The target is a phage tail assembly chaperone from Xanthobacteraceae.

Target sequence: MDFEAGGHQYVSSKMDAFTQFHVARKLAPVVAEVLPILSKGIDLEKGITEIEPVMQAIAKMEETDVNYVLFACLAVVRRVQKGGGSVPIWNENARRLQFDDIEMPQMLQIAAYVLKDNLTSFMGAVPSSLTVTAK

Starting binder: DEEEEEDESPYERRFRRRFFAMFREFFEQLAEALESGELTAETRARIVARFDRALERFYDYFMSNPDATDEETDAVFLRLLREARQ

Co-folded model of the target and the binder:
């Protein structure tokens, strides 16, 4: 999946089935907060308040679960370079970003794209009543 | 509807297919509660807890029984799904 964040181009791959399971299971308690984000994404041009629903979901989760989900998302993302190659944005062994210009709002936006791409197959099975009234 | 590009093993595909079905049921139960006006914080927490237990038990079974046939695995899956509904 190709997407843009913070003036940079990114490519994400699919998580493996077991990672998808753990991510989805950790998000289940906050699904009402997460579904709208996955449906419409985070549009930072509308302002920083666009991350408030994400922050509310994070506030309801254990820190270790938040870190698992976030790092699993970053681990499948590469930043496109001039010349057509790409470089991973996440160092799994060091547990750190490879680029210091990725700020927290962009990091959350990247994660939202990855979750949408990886969870879309059962997002299509979500009853429309949940997506319309996700509040 | 693009085909997924995958190096996914048949083992992973069987696992993913079944856990997707559990999440589909989870969403359906949330929707039923919402449509009946019963989706309170407490009802949501109960539905989440039931499906979390089913997901954990299925994961544990699947990881502990790599040689189980699809028929054996489906029997466990359907039992856990039935229990999560009740």
């Amino acid at each position: 999946m190709d997407f843009e964040a913070g003036g940079h181009q990114y490519v994400s791959s699919k998580m493996d089935a077991f990672t998808q399971f753990h991510v989805a299971r950790k998000l289940a308690p906050v699904v009402a907060e997460v579904l709208p984000i996955l449906s419409k994404g985070i549009d930072l041009e509308k302002g920083i308040t666009e991350i408030e629903p994400v922050m509310q979901a994070i506030a309801k989760m254990e820190e270790t679960d938040v870190n698992y989900v976030l790092f699993a998302c970053l681990a499948v993302v590469r930043r496109v370079q001039k010349g057509g190659g790409s470089v991973p944005i996440w160092n799994e062994n060091a547990r750190r970003l490879q680029f210091d210009d990725i700020e927290m709002p962009q990091m959350l936006q990247i994660a939202a794209y990855v979750l949408k791409d990886n969870l879309t197959s059962f997002m299509g099975a979500v009853p429309s009543s949940l997506t319309v009234t996700a509040k | 509807d693009e085909e997924e590009e995958e190096d996914e093993s048949p083992y992973e595909r069987r696992f993913r297919r079944r856990f997707f079905a559990m999440f589909r049921e989870f969403f359906e139960q949330l929707a039923e509660a919402l449509e009946s006006g019963e989706l309170t914080a407490e009802t949501r927490a109960r539905i989440v807890a039931r499906f979390d237990r089913a997901l954990e038990r299925f994961y544990d079974y699947f990881m502990s029984n790599p040689d189980a046939t699809d028929e054996e695995t489906d029997a466990v899956f359907l039992r856990l799904l039935r229990e999560a509904r009740q």

All structures and binding effects described here are computed predictions, with no experimental measurement behind them.

Round 1 makes the replacement L55F in the binder's second helix, and computed binding goes down. Both leucine and phenylalanine rest against the target's F21 and R25, so the larger ring finds no new partner. Elsewhere, binder F23 picks up those same residues while binder F26 loses target V31. These shifts don't clearly explain the drop, and the starting design remains the running best.

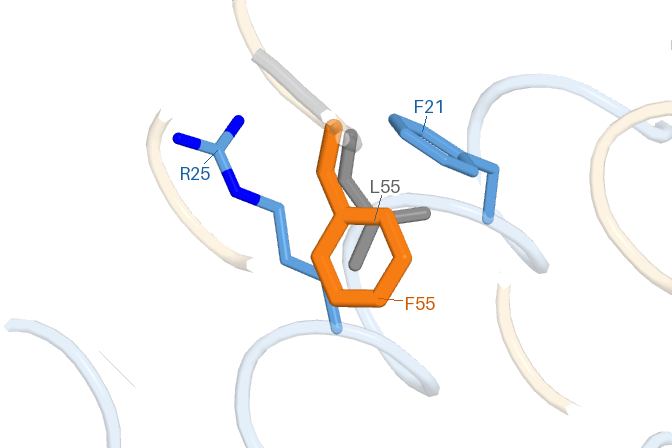
L55F beside target F21 and R25, with the old side chain in gray, the new one in orange and target residues in blue. Only one of the repeated predictions is pictured each time, with dashes for its possible hydrogen bonds; the discussion ignores those that don't recur across predictions.

Round 2 combines E5L, F20R and L55F, and the set is predicted to be beneficial. In the binder's N-terminal loop, E5 has no stable partner, whereas L5 lies against target K14, which also gains a salt bridge to binder E3. In the first helix, R20 keeps the old contact with target F122 but gives up S121. F55 again meets target F21 and R25. Since L55F is unfavorable alone, its effect may depend on its companions, or they may outweigh it. All three replacements enter the running best.

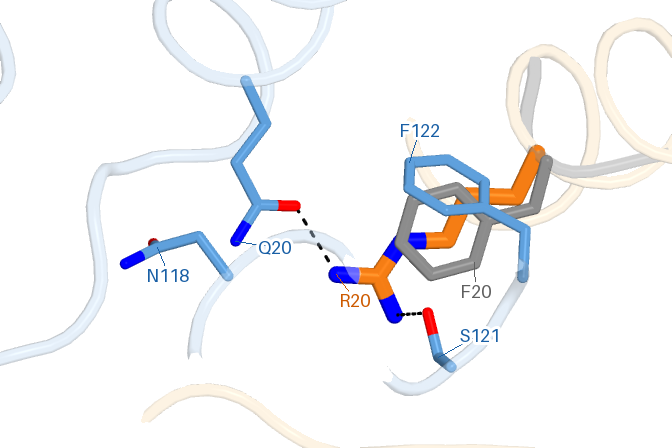
F20R with target Q20, N118, S121 and F122.

Round 3 tries F27L in the first helix, and computed binding goes up. The phenylalanine touches target V31, V126 and L130; leucine keeps V31 and L130 and trades V126 for M123 and P127. Nearby, binder F23 reaches target M123, and binder R20 forms a hydrogen bond to the backbone of target F122. A smaller, branched hydrophobe probably lets the helix settle better against this nonpolar patch. L27 is carried forward.

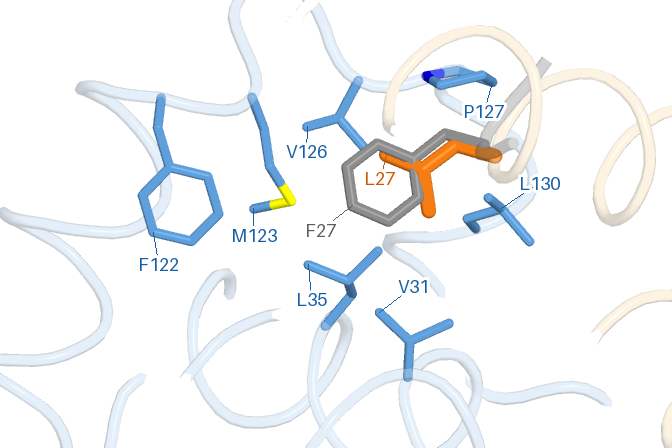
F27L among target V31, L35, F122, M123, V126, P127 and L130.

Round 4 brings F26L, V48L and D52Y together, and computed binding falls sharply. Binder F26 covers target A28 and V31, but L26 only grazes A28. In the second helix, L48 adds target A28 to its contact with P29. Y52 reaches both of those and hydrogen bonds to the backbone of target R25, but cannot make the aspartate's salt bridge. The lost charge pair and thinner hydrophobic coverage are both plausible causes, and the set is dropped.

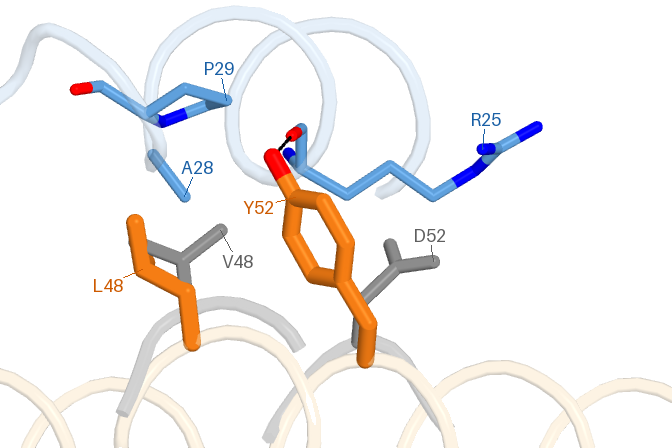
D52Y and V48L near target R25, A28 and P29.

In round 5, F23D is predicted to be strongly deleterious. The binder's ring sits against target A24 and M123, while aspartate hardly reaches M123. This probably leaves a gap and puts a charge where shedding water is costly, with no positive partner to compensate. F23 stays.

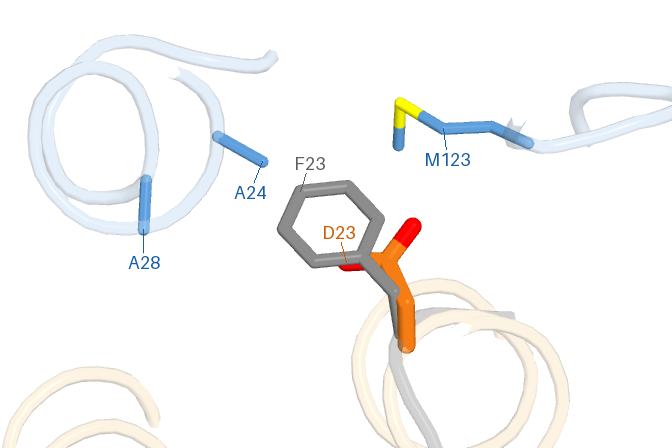
F23D with target A24, A28 and M123.

Round 6 tests F23L, F26Y and F55I, which together send computed binding far down. L23 touches target F122 instead of A24 and M123. Y26 holds target A28 but loses V31, and I55 keeps target F21 and R25. Binder L30 also comes away from target L130. Removing aromatic bulk at 23 and 55 may loosen the packing, though no single replacement can be blamed. None is kept.

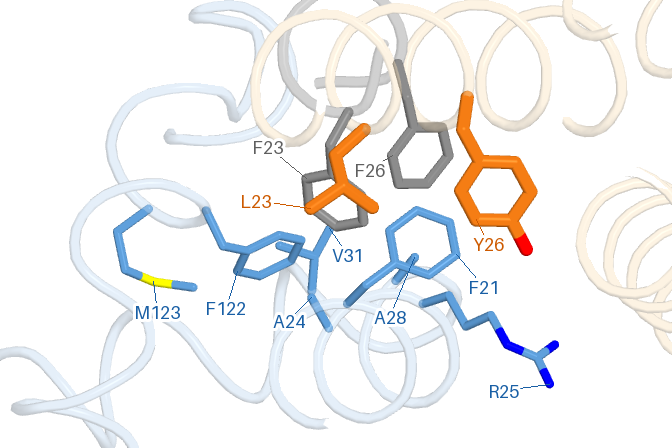
F23L and F26Y against target F21, A24, R25, A28, V31, F122 and M123.

Round 7 applies R24V, F26Y and E35N, all in the first helix. The predicted effect is strongly deleterious. Binder R24 only skims target M123 and A125, and valine moves onto P127. Y26 again lacks target V31, and N35 loses the glutamate's hydrogen bond and packing with target S129. Binder L30 and A31 both leave target L130, suggesting that this end of the helix is less well seated. The running best is unchanged.

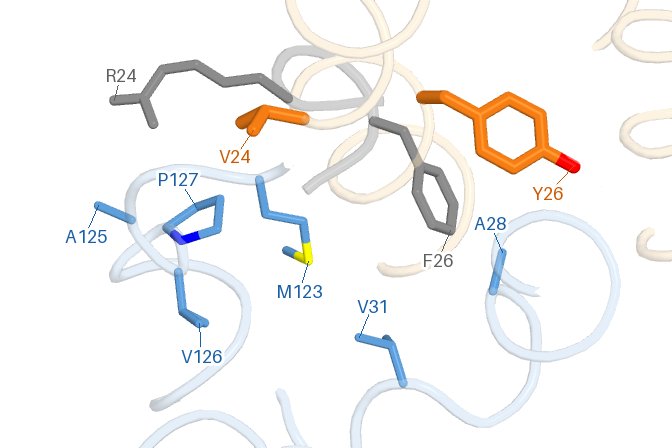
R24V and F26Y with target A28, V31, M123, A125, V126 and P127.

For round 8 the replacements are E3M, F23Y and E35W, and computed binding stays about level. M3 gives up the salt bridge to target K14 and the contact with S121. Y23 preserves the ring's contacts with target A24 and M123 and adds a hydrogen bond to the A24 backbone. W35 still lies against target S129, without the hydrogen bond. Either the lost polar contacts matter little or gains offset them. The set is not adopted.

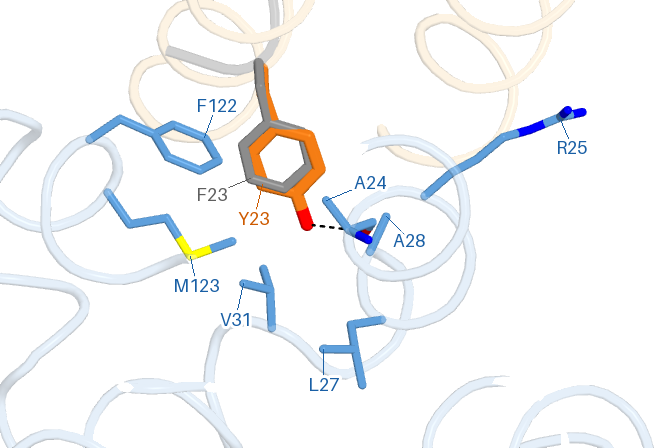
F23Y among target A24, R25, L27, A28, V31, F122 and M123.

Round 9, L5I, is predicted to be neutral. Leucine touches target K14 and D16, and isoleucine only K14. Binder R20 meanwhile moves its hydrogen bond from the backbone of target F122 to that of T120. The loop seems indifferent to this change in branching, and L5 remains.

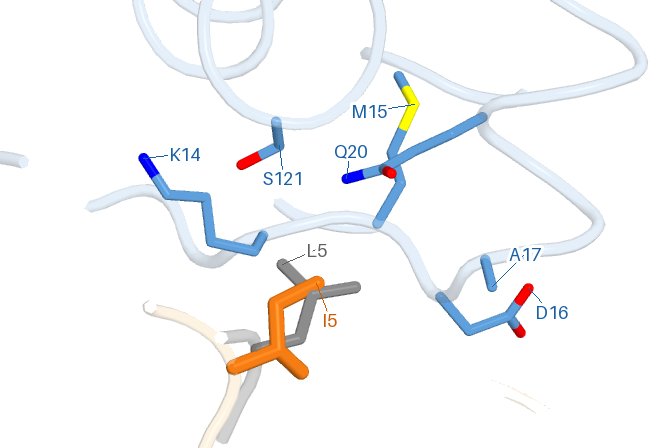
L5I near target K14, M15, D16, A17, Q20 and S121.

Round 10 introduces E12D, F15E and M63H, and computed binding drops steeply. In the running best, E12 and F15 of the first helix and M63 of the second all rest on target F18, with F15 also against F21. The variant cannot be placed on the target with confidence, so its contacts are unknown. Surrounding an aromatic patch with more polar side chains is a likely cause, but their separate effects are unresolved. All three are discarded.

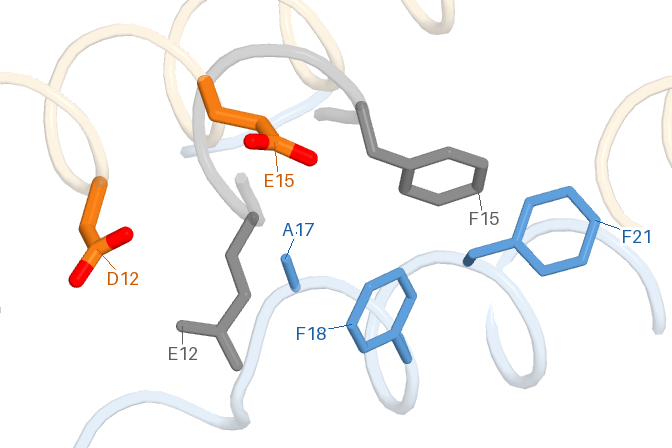
F15E and E12D, laid onto the earlier design's pose, with target A17, F18 and F21.

With R20Q in round 11, computed binding is essentially unchanged. Like arginine, glutamine touches target F122 and hydrogen bonds to its backbone; it also bonds to the S121 backbone and reaches M123. The positive charge appears dispensable, and the extra contacts bring no evident benefit. R20 is retained.

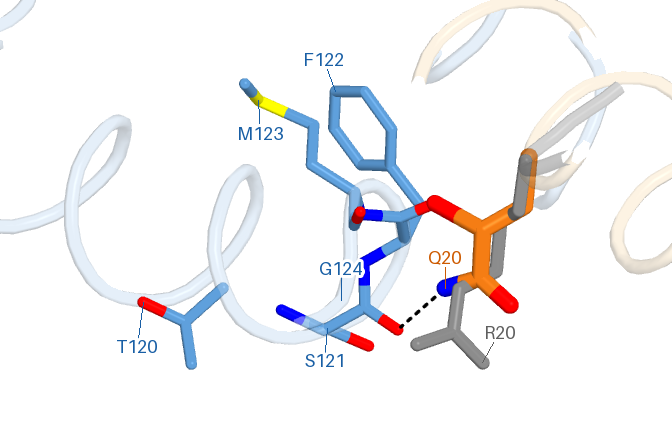
R20Q alongside target T120, S121, F122, M123 and G124.

Round 12 groups R16V, F19Y and L27F, with a large fall in computed binding. V16 keeps the arginine's contact with target A17. Binder F19 spans target F21, A24 and F122, whereas Y19 retains only F21. F27 touches a broad stretch of the target, including A28, F122 and V126, but loses M123. Its return undoes the favorable replacement of round 3, and the hydroxyl at 19 may fit poorly in nonpolar surroundings, so the damage could be shared. The running best stands.

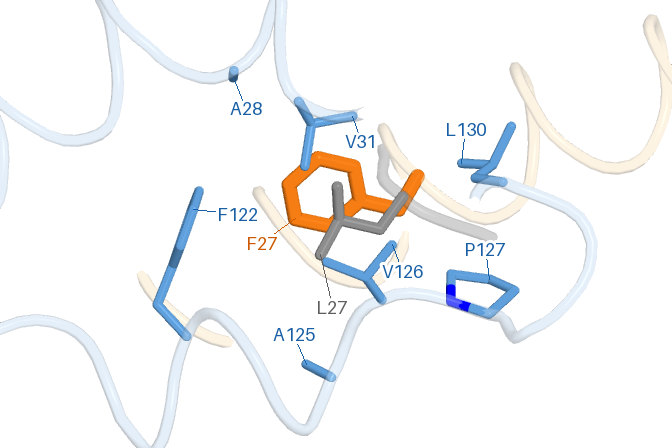
L27F among target A28, V31, F122, A125, V126, P127 and L130.

Round 13 restores the starting residue with R20F, which is predicted to make little difference. Phenylalanine keeps the contact with target F122 but cannot form the backbone hydrogen bond. Arginine, glutamine and phenylalanine thus perform alike here, suggesting that the bond is optional. R20 stays in place.

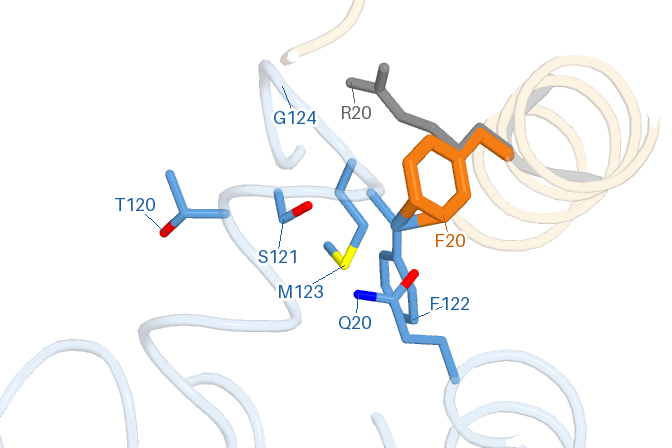
R20F with target Q20, T120, S121, F122, M123 and G124.

Round 14 makes F19L in the first helix, and computed binding goes down. Leucine still meets target F21 and F122 but no longer reaches A24. Binder F15 gains target A17 and binder F23 gains F122, apparently without making up the loss. The broad phenyl ring probably fills the space between the target's aromatics better, and F19 is kept.

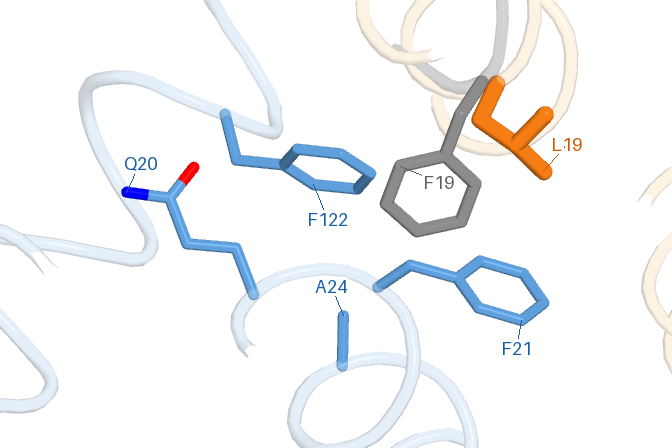
F19L with target Q20, F21, A24 and F122.

Round 15 takes F26Y by itself, and the prediction is neutral. This time tyrosine keeps both of the phenylalanine's partners, target A28 and V31, and adds a hydrogen bond to the A28 backbone. The large losses in rounds 6 and 7 therefore probably come from the accompanying replacements or from the combinations. F26 remains in the running best.

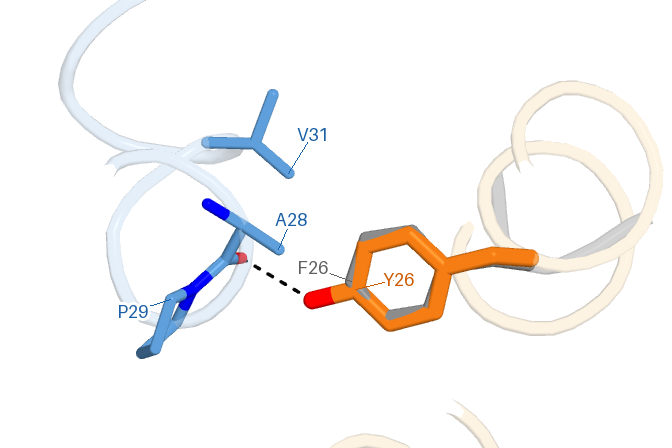
F26Y beside target A28, P29 and V31.

In round 16, L5E leaves computed binding about where it was. Glutamate still touches target K14, though it loses leucine's contact with D16. The loop position evidently accepts charged and hydrophobic residues alike. With round 13, this leaves the gain in round 2 without a clear single source. L5 is carried on.

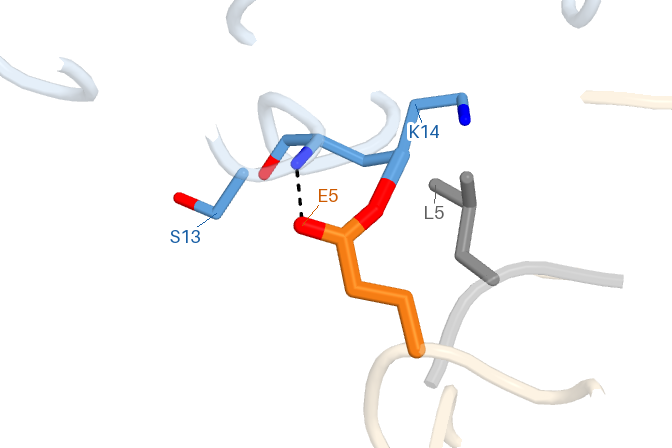
L5E near target S13 and K14, with the old binder laid onto the new pose.

Round 17 tries E28A in the first helix, a replacement predicted to be neutral. The glutamate only brushes target P127, and alanine has no lasting contact. A side chain so peripheral probably has little to lose, and the running best keeps E28.

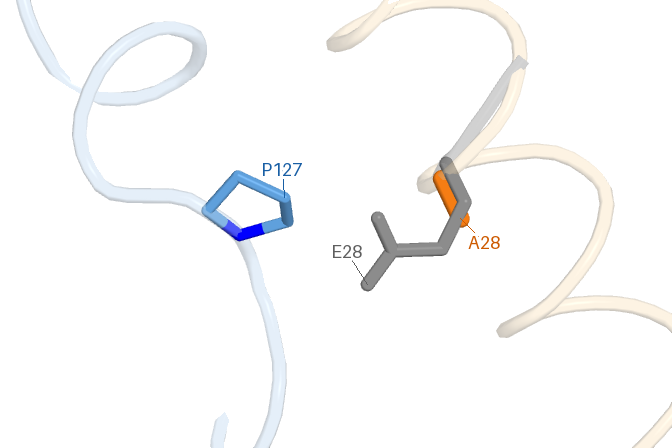
E28A next to target P127.

Round 18 makes R24F, and computed binding goes down by a wide margin. Where arginine skims target M123 and A125, phenylalanine presses against F122, A125, V126 and L130. The binder shifts as a result: its F26 and L27 both lose target V31, and L27 also loses L130. The new ring seems to win its contacts at the expense of better ones, so R24 stays.

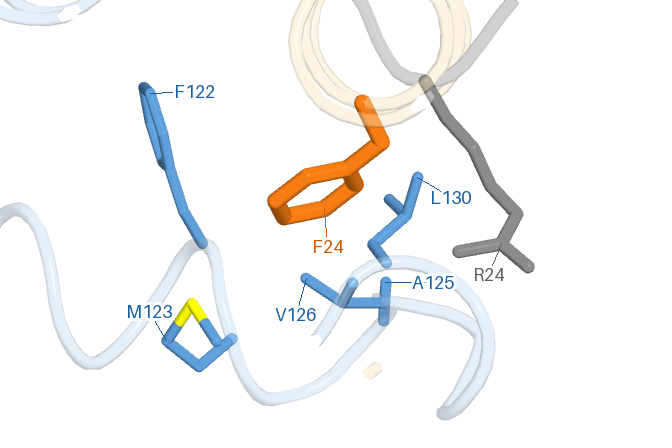
R24F with target F122, M123, A125, V126 and L130.

The overall best is the design from round 3, carrying E5L, F20R, F27L and L55F. Its interface is confidently modelled, and its predicted binding is far better than that of the starting binder.

Final binder: DEEELEDESPYERRFRRRFRAMFREFLEQLAEALESGELTAETRARIVARFDRAFERFYDYFMSNPDATDEETDAVFLRLLREARQ

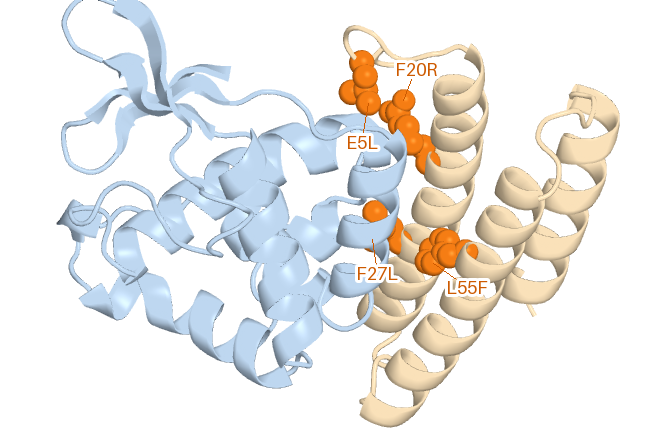
The final complex, with the target in pale blue, the binder in pale orange and side chains that differ from the start as orange spheres.

For this target, the predictions favor a well-fitted hydrophobic face on the binder's first helix. The clearest preferences are phenylalanine at 19 against target F21, A24 and F122, an aromatic ring at 23 against target A24 and M123, and leucine at 27 against target V31, M123, P127 and L130. Position 26 takes phenylalanine or tyrosine over target A28 and V31.

Support for the surrounding contacts is less direct. The favored design covers target F18 with binder Y11, E12, F15 and M63, holds target L130 with binder L30 and A31, and pairs target R25 with acidic D52 and E56 on the binder. F55 belongs to that design but is not favorable alone. Binder positions 5, 20 and 28 tolerate quite different side chains.

The predictions argue against a negative charge at 23, leucine at 19, phenylalanine at 24 or 27, and making the binder's patch around target F18 more polar. Extra contacts and hydrogen bonds count for little on their own, and the modelled complex does best when the central hydrophobic side chains all fit together.